# Reading a helical minibinder against a folate-pathway enzyme

The target is 7,8-dihydroneopterin aldolase from Peptostreptococcus, an enzyme of folate biosynthesis; the chain used here may be one domain of it. The binder is an 86-residue helical minibinder. Each variant below is built from the baseline, the best design so far, and replaces it only if it is predicted to do better. Every effect described comes from how a structure prediction model rates the interface, so structures and outcomes alike are computed, not measured.

Target sequence: MDKLILKSCKFYGYHGSAENERMFGQSFIVDVELYLDTRLAGETDLVSDAVDYGRVYDIIEDHVENESFSLIESLAEKISSNVLEEFAIVNGILVRIKKPQSKIMGKYDYVAIEIERFRE

Starting binder sequence: MSEREERIRERVRRIFERLREEYGGLDPEDILAAALQEAQTIDDVEDLVLLQREVKREAKAQGAEGVVEVMEALNEAFQRFIERNR

In silico complex, binder last:
Amino acid sequence: MDKLILKSCKFYGYHGSAENERMFGQSFIVDVELYLDTRLAGETDLVSDAVDYGRVYDIIEDHVENESFSLIESLAEKISSNVLEEFAIVNGILVRIKKPQSKIMGKYDYVAIEIERFRE
Amino acid sequence: MSEREERIRERVRRIFERLREEYGGLDPEDILAAALQEAQTIDDVEDLVLLQREVKREAKAQGAEGVVEVMEALNEAFQRFIERNR
Repeated sequence: MDKLILKSCKFYGYHGSAENERMFGQSFIVDVELYLDTRLAGETDLVSDAVDYGRVYDIIEDHVENESFSLIESLAEKISSNVLEEFAIVNGILVRIKKPQSKIMGKYDYVAIEIERFRE
Repeated sequence: MSEREERIRERVRRIFERLREEYGGLDPEDILAAALQEAQTIDDVEDLVLLQREVKREAKAQGAEGVVEVMEALNEAFQRFIERNR
């Protein structure tokens, strides 16, 4: 299946169940994979036949930086639903969100959620 | 906007004016140093939260680079302060 990939998008946001996370924030690394048929854009060479990945990036940035959820699962759901709503050509999306600042235990590099959602 | 928020916003506006005038730009290291210097006169956690958020807002509004890294460094510094004074 053809994909458009935005990899390692880094933002500063205020998500988390701990008060300190909501108050002072932390960085989040977001990956998305958009599932679509890319043949038309490849044949026409027209920008209008492709997904505007700059707009996709702006949607992700807005949700990560301008909202505050207790759970990164909720953030991932919001990103997936809004991208699917805005881009009709996209048949499905994978969203991965990493929290690289979990250092209390020292046992992990990061905690992450990864979801996959398809158009209904 | 609250009077508290307006006061902090004004302090941050002055930081960015000084950075442009004295340093000719908005390098992330200069933003970080100026924000940390301003924080030295703040002992209220709520005001530190506002300072941090306003620095982010202003830096992004002015197109500064390295904003995420500045915020990470500010967060680390504020966490160490909170831990020592808990």

## The site

The target's site mixes greasy, aromatic and charged features. Phe24 sits on a helix with Asn20, Arg22 and Met23 nearby. Strands supply Lys10, Phe11, Tyr12 and Ser27, loops supply Tyr14 and Gly25, and a second helix carries the acidic pair Glu61 and Glu65.

The binder meets this surface with its helices 3 and 4. In the starting model, Val45, Val49, Phe78 and Ile82 lie against the target's Phe24. Gln52 hydrogen-bonds to Tyr12, Tyr14 and the backbone of Phe24, and Arg53 reaches the backbone of Arg22. Lys56 and Lys60 pair with the acidic residues, while Glu72 pairs with Lys10.

## Isoleucine in place of Gln79

Computed against the baseline, isoleucine in place of Gln79 on helix 4 is negative for binding. Gln79 hydrogen-bonds to the target's Asn20; the isoleucine finds no lasting contact. A polar partner is probably lost with nothing to replace it. The starting design remains the baseline.

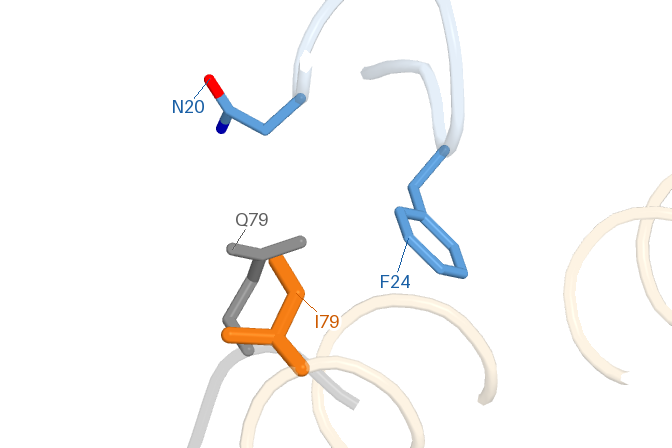
Isoleucine in place of the binder's Gln79 (old side chain gray, new one orange), with the target's Asn20 and Phe24 in blue. Each close-up shows one of several predicted models, with close polar atoms joined by dashes; some don't hold up in repeat predictions, and the text doesn't count them.

## Isoleucine in place of Val45

Swapped into the baseline, isoleucine in place of Val45 on helix 3 is predicted to leave binding essentially unaltered. Both side chains rest against the target's Phe24. They are similar in size and equally greasy, which likely explains the small effect. The baseline stays as it was.

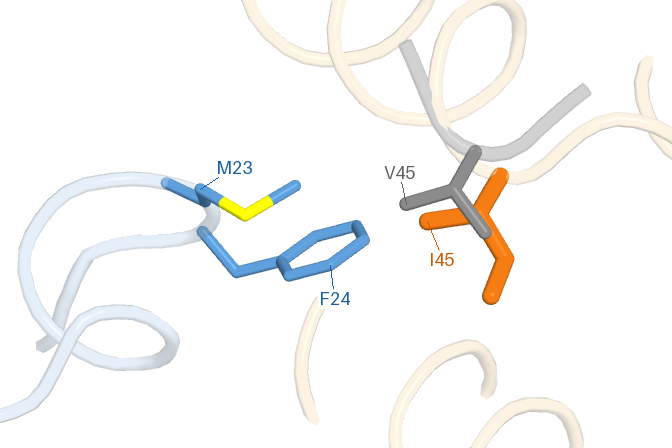
Isoleucine in place of the binder's Val45, near the target's Met23 and Phe24.

## Lysine for Arg53, asparagine for Glu72, phenylalanine for Gln79

With lysine in place of Arg53, asparagine in place of Glu72 and phenylalanine in place of Gln79, the modelled complex seems far more loosely bound. Lys53 still lies against Tyr14 but loses the hydrogen bond to the backbone of Arg22. Asn72 gives up the salt bridge with Lys10 and only grazes Tyr12 and Ser27, and Phe79 settles on nothing. Losing the charge that faces Lys10 may hurt, but the three mutations can't be separated. The baseline is unchanged.

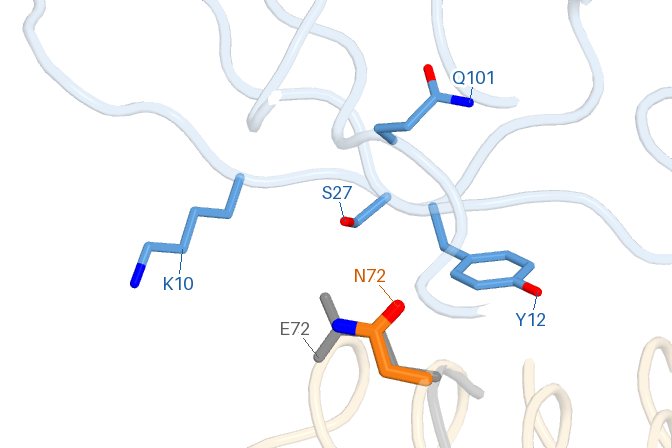
Asparagine in place of the binder's Glu72, with the target's Lys10, Tyr12, Ser27 and Gln101.

## Isoleucine for Val49, arginine for Gln52, isoleucine for Val68

On this binder, isoleucine in place of Val49, arginine in place of Gln52 and isoleucine in place of Val68 are together predicted to bind the target far more loosely. The model gives no trustworthy placement for the new side chains, so their contacts can't be read. In the baseline, Val49 covers Met23 and Phe24, Gln52 holds its hydrogen bonds, and Val68 covers Lys10 and Phe11. Which change does the harm is unknown, and the baseline is kept.

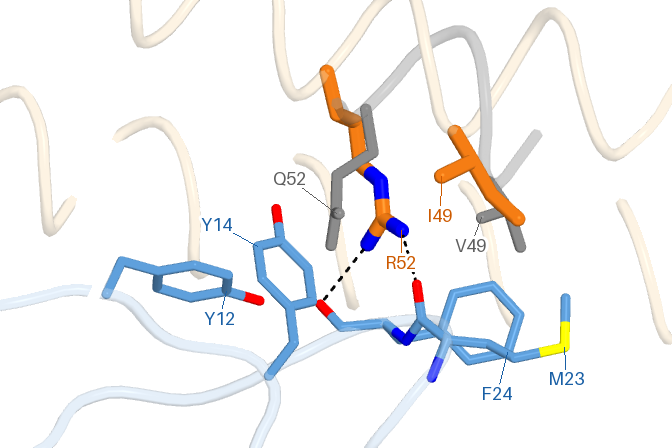
Arginine in place of the binder's Gln52 and isoleucine in place of Val49, near the target's Tyr12, Tyr14, Met23 and Phe24.

## Proline for Val45, leucine for Glu69, alanine for Asn75

The predicted effect on binding of proline in place of Val45, leucine in place of Glu69 and alanine in place of Asn75 is strongly unfavorable. Pro45 loses Phe24, and Leu69 loses a marginal touch on Lys10. Ala75 trades a hydrogen bond to the backbone of Gly25 for packing against Phe24, where Gln79 joins it. Proline tends to disrupt helices, so it is a plausible culprit, though not an isolated one. The baseline holds.

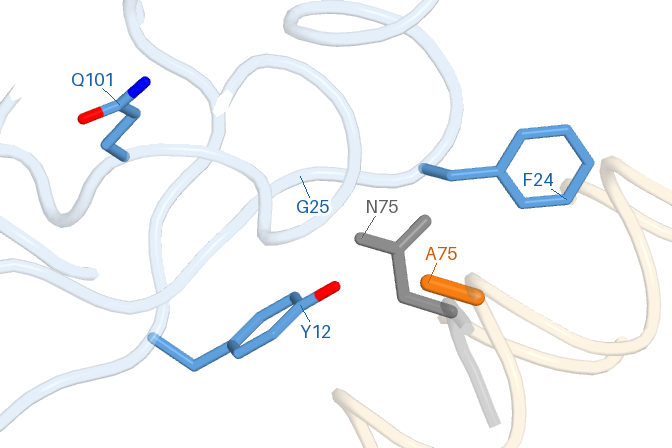
Alanine in place of the binder's Asn75, with the target's Tyr12, Phe24, Gly25 and Gln101.

## Aspartate in place of Asn75

The interface after aspartate replaces Asn75 is plausibly far less stable, by the model's reckoning. Asn75 hydrogen-bonds to the backbone of Gly25, but the aspartate has no reliable modelled placement. The two side chains are nearly the same size, so the added negative charge is the likelier problem. The baseline does not move.

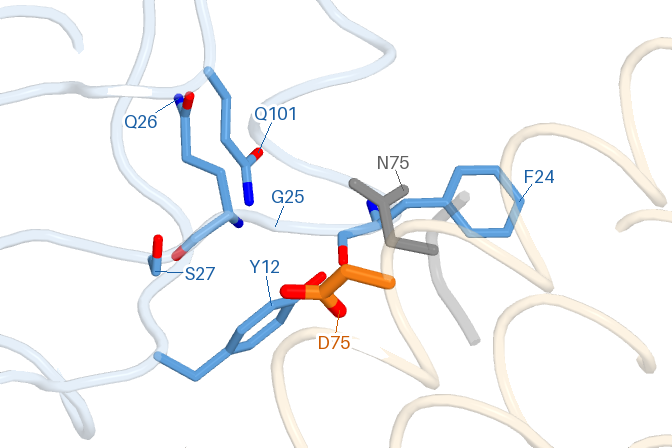
Aspartate in place of the binder's Asn75, laid onto the earlier design's position, with the target's Tyr12, Phe24, Gly25, Gln26, Ser27 and Gln101.

## Lysine in place of Glu72

Computed against the baseline, lysine in place of Glu72 is strongly negative for binding. Glu72 forms a salt bridge with the target's Lys10 and a hydrogen bond to Ser27. Lys72 keeps only packing against Tyr12 and Ser27, and nearby Val68 loses its contact with Lys10. Two positive charges facing each other would be expected to repel. The baseline stands.

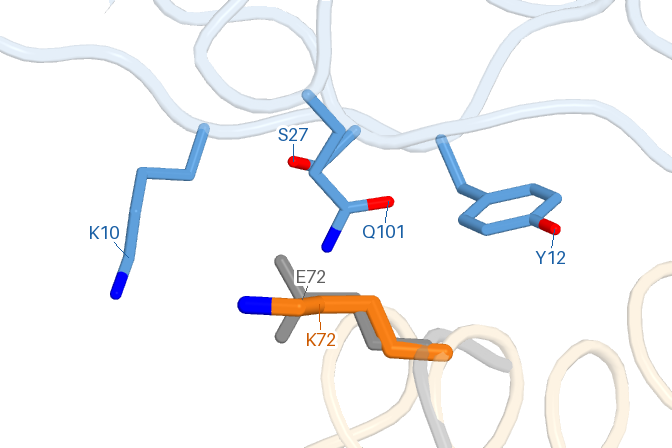
Lysine in place of the binder's Glu72, near the target's Lys10, Tyr12, Ser27 and Gln101.

## Phenylalanine in place of Lys56

Swapped into the baseline, phenylalanine in place of Lys56 is predicted to boost binding to the target. Lys56 had a salt bridge with Glu65 and a hydrogen bond to the backbone of Tyr12. Phe56 gives up both, but lies against Tyr12, Tyr14 and Glu65, and Lys60 now also packs on Glu65. An aromatic ring probably suits the two tyrosines better than a charged chain does. This variant becomes the new baseline.

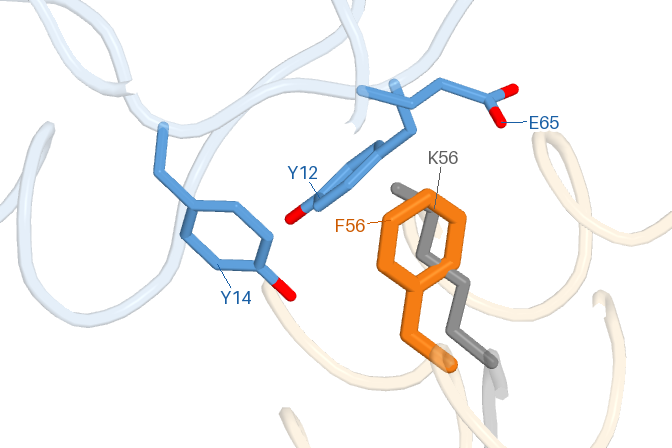
Phenylalanine in place of the binder's Lys56, beside the target's Tyr12, Tyr14 and Glu65.

## Valine for Gln52, methionine for Arg53, tyrosine for Met71

With valine in place of Gln52, methionine in place of Arg53 and tyrosine in place of Met71, the modelled complex seems far more loosely bound. None of the new side chains is placed with confidence. Valine and methionine cannot make the side-chain hydrogen bonds that Gln52 and Arg53 offer to Tyr12, Tyr14 and the backbones of Phe24 and Arg22, which may be part of the cost. The Phe56 design remains the baseline.

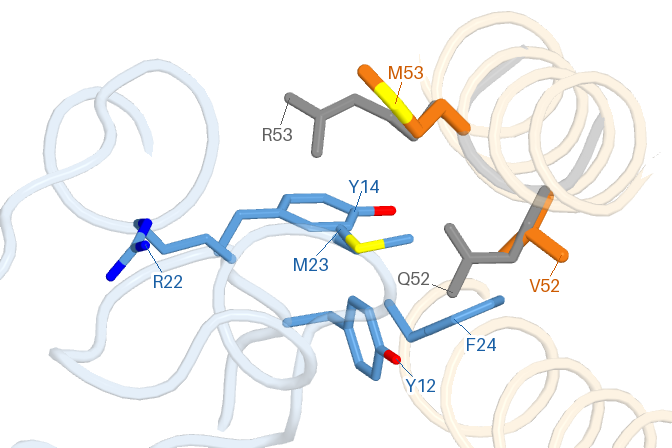
Valine in place of the binder's Gln52 and methionine in place of Arg53, laid onto the earlier design's position, with the target's Tyr12, Tyr14, Arg22, Met23 and Phe24.

## Lysine in place of Leu48

On this binder, lysine in place of Leu48 on helix 3 is predicted to bind the target more loosely. Neither side chain has a steady contact with the target in these models, so the contacts don't explain the drop. The baseline is retained.

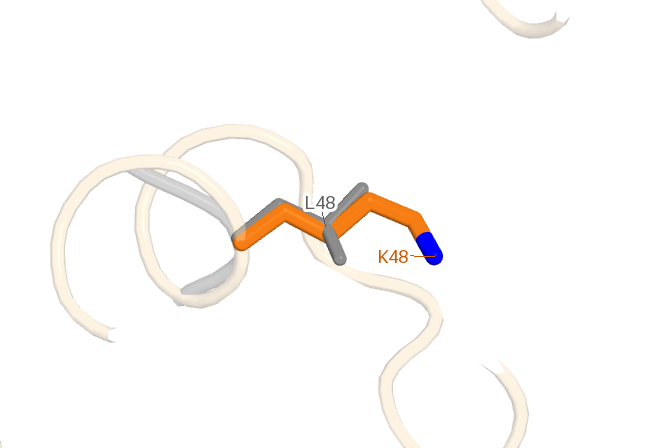
Lysine in place of the binder's Leu48, with no target residue close enough to be drawn.

## Alanine for Gln52, phenylalanine for Met71, valine for Phe78

The predicted effect on binding of alanine in place of Gln52, phenylalanine in place of Met71 and valine in place of Phe78 is strongly unfavorable. Again the new side chains lack a dependable placement. Alanine can't replace glutamine's hydrogen bonds, and valine offers Phe24 less surface than phenylalanine, so either could contribute. The baseline carries on.

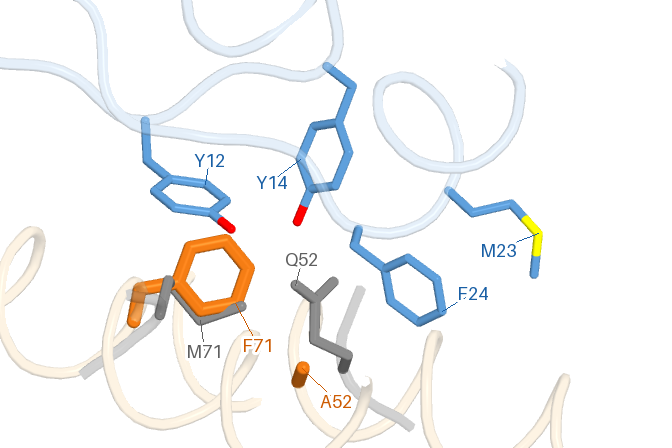
Alanine in place of the binder's Gln52 and phenylalanine in place of Met71, near the target's Tyr12, Tyr14, Met23 and Phe24.

## Serine for Val49, alanine for Asn75, isoleucine for Gln79

The interface after serine replaces Val49, alanine replaces Asn75 and isoleucine replaces Gln79 is plausibly more stable, according to the model. Ser49 still touches Met23 and Phe24 and adds a hydrogen bond to the backbone of Met23. Ala75 swaps its bond to Gly25 for packing on Phe24. In this baseline Gln79 merely grazes Phe24, whereas Ile79 packs on both Asn20 and Phe24. Val45, Leu48 and Met71 gain contacts too. Fuller cover of Phe24 may be the shared benefit, though no single mutation earns the credit. This is the new baseline.

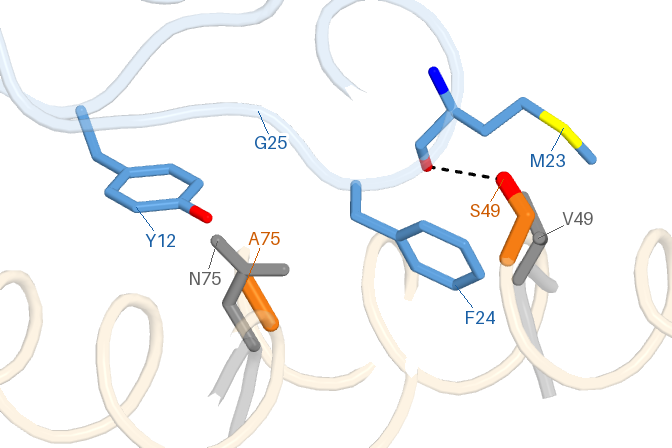
Serine in place of the binder's Val49 and alanine in place of Asn75, with the target's Tyr12, Met23, Phe24 and Gly25.

## Asparagine for Gln52, aspartate for Glu69, aspartate for Glu72

Computed against the baseline, asparagine in place of Gln52 with aspartate in place of both Glu69 and Glu72 is about flat for binding. Asn52 loses Tyr12 but keeps its hydrogen bonds to Tyr14 and the backbone of Phe24. Asp69 keeps the salt bridge with Lys10; Asp72 loses its own but still bonds to Ser27. Each replacement is shorter yet keeps its polar or acidic character, which may be why little changes. The baseline stays put.

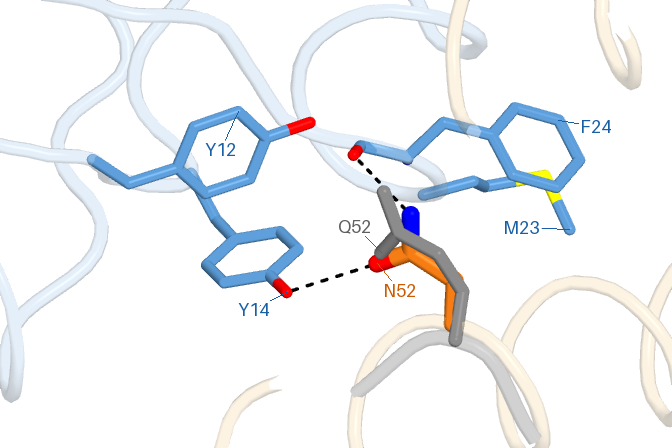
Asparagine in place of the binder's Gln52, near the target's Tyr12, Tyr14, Met23 and Phe24.

## Phenylalanine for Leu48, tyrosine for Arg53, histidine for Ala75

Swapped into the baseline, phenylalanine in place of Leu48, tyrosine in place of Arg53 and histidine in place of Ala75 are together predicted to impair binding severely. Phe48 loses Phe24, Tyr53 loses the bond to the backbone of Arg22, and His75 only brushes Tyr12, Phe24 and Gly25. Arg57 picks up hydrogen bonds to Asn66 and the backbone of Glu65, but contacts from Val45, Val68 and Met71 disappear. The larger side chains may crowd the interface. The baseline is not replaced.

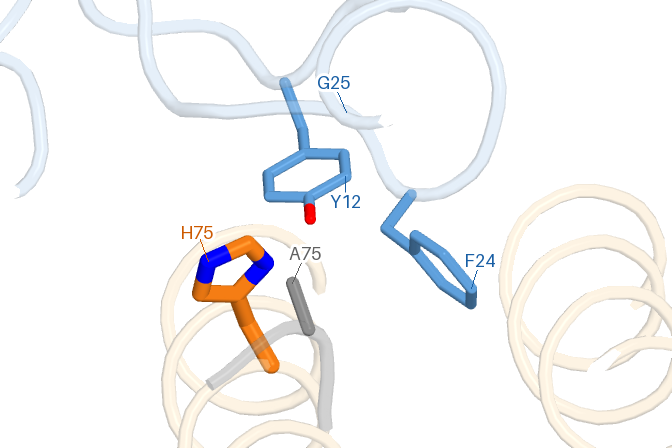
Histidine in place of the binder's Ala75, with the target's Tyr12, Phe24 and Gly25.

## Alanine for Glu54, glutamate for Arg80, valine for Ile82

With alanine in place of Glu54, glutamate in place of Arg80 and valine in place of Ile82, the modelled complex seems about as tightly bound as before. Positions 54 and 80 have no steady contact with the target before or after, and Val82 still packs on Phe24. Small changes at the contacts fit a small effect. The baseline is kept.

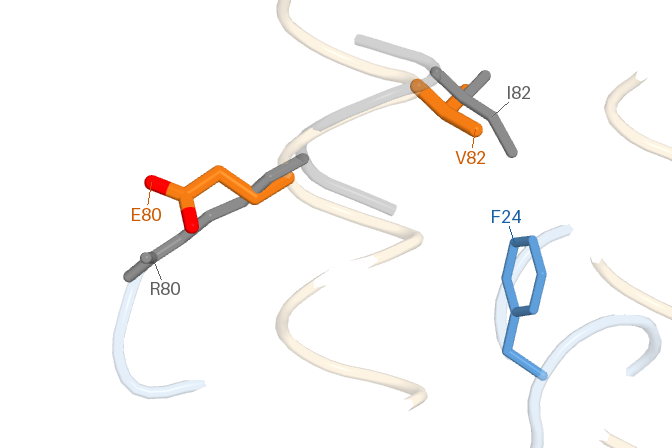
Valine in place of the binder's Ile82 and glutamate in place of Arg80, near the target's Phe24.

## Lysine for Leu48, leucine for Phe78, glycine for Ile79

On this binder, lysine in place of Leu48, leucine in place of Phe78 and glycine in place of Ile79 are together predicted to bind the target more loosely. Lys48 and Leu78 still pack on Phe24, but Gly79 loses both Asn20 and Phe24. Glycine has no side chain to fill that space, a likely but unisolated cause. The baseline is unchanged.

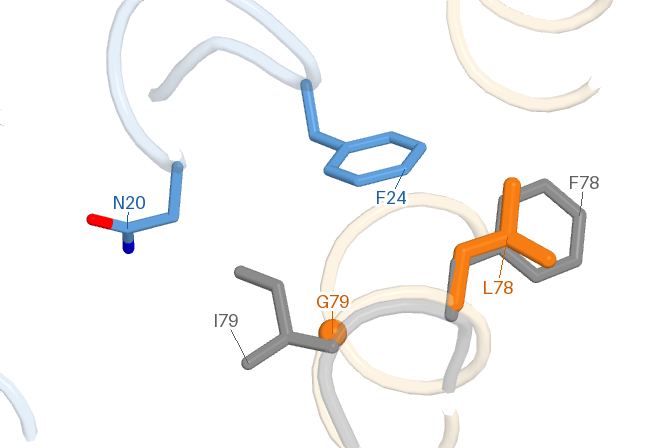
Glycine in place of the binder's Ile79 and leucine in place of Phe78, with the target's Asn20 and Phe24.

## The best design

The overall best is the design carrying Ser49, Phe56, Ala75 and Ile79, predicted to bind far better than the starting one.

Final binder sequence: MSEREERIRERVRRIFERLREEYGGLDPEDILAAALQEAQTIDDVEDLSLLQREVFREAKAQGAEGVVEVMEALAEAFIRFIERNR

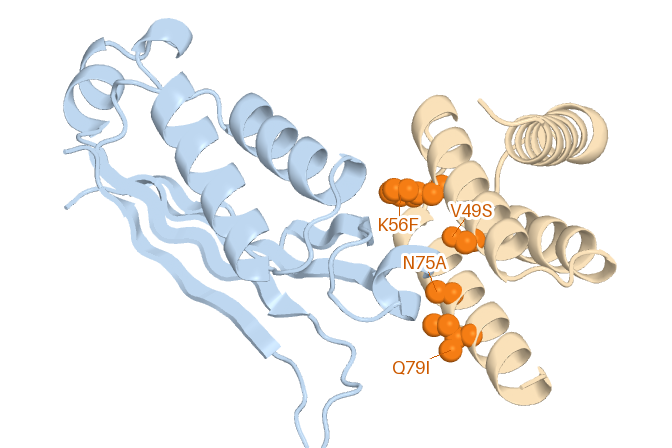
The whole final complex, target pale blue and binder pale orange, with the side chains that differ from the starting design as orange spheres.

## What this target wants from a binder

The predictions favor a greasy cover over the target's Phe24, built from positions 45, 48, 75, 78, 79 and 82. Valine and isoleucine look interchangeable at 45, and probably at 82. Position 75 favors something small and uncharged: asparagine serves in the early designs and alanine in the best one, while aspartate alone is strongly disfavored. Isoleucine at 79 depends on its surroundings, losing ground in the starting design but belonging to the improved trio later. Lysine at 48 is best avoided, although the contacts don't say why.

Beside the target's Tyr12 and Tyr14, an aromatic side chain at 56 is favored over lysine, the clearest single gain here. Position 52 seems to need a side chain that can hydrogen-bond: glutamine serves, asparagine appears tolerated, and arginine, valine and alanine all occur in variants that fare far worse. Arg53 also looks worth keeping, with the same caveat that its replacements were never tested alone.

Facing the target's Lys10, position 72 favors an acid. Lysine there is strongly disfavored on its own, and aspartate appears acceptable. Near Glu61 and Glu65, Lys60 supplies the matching positive charge, though no variant tests it.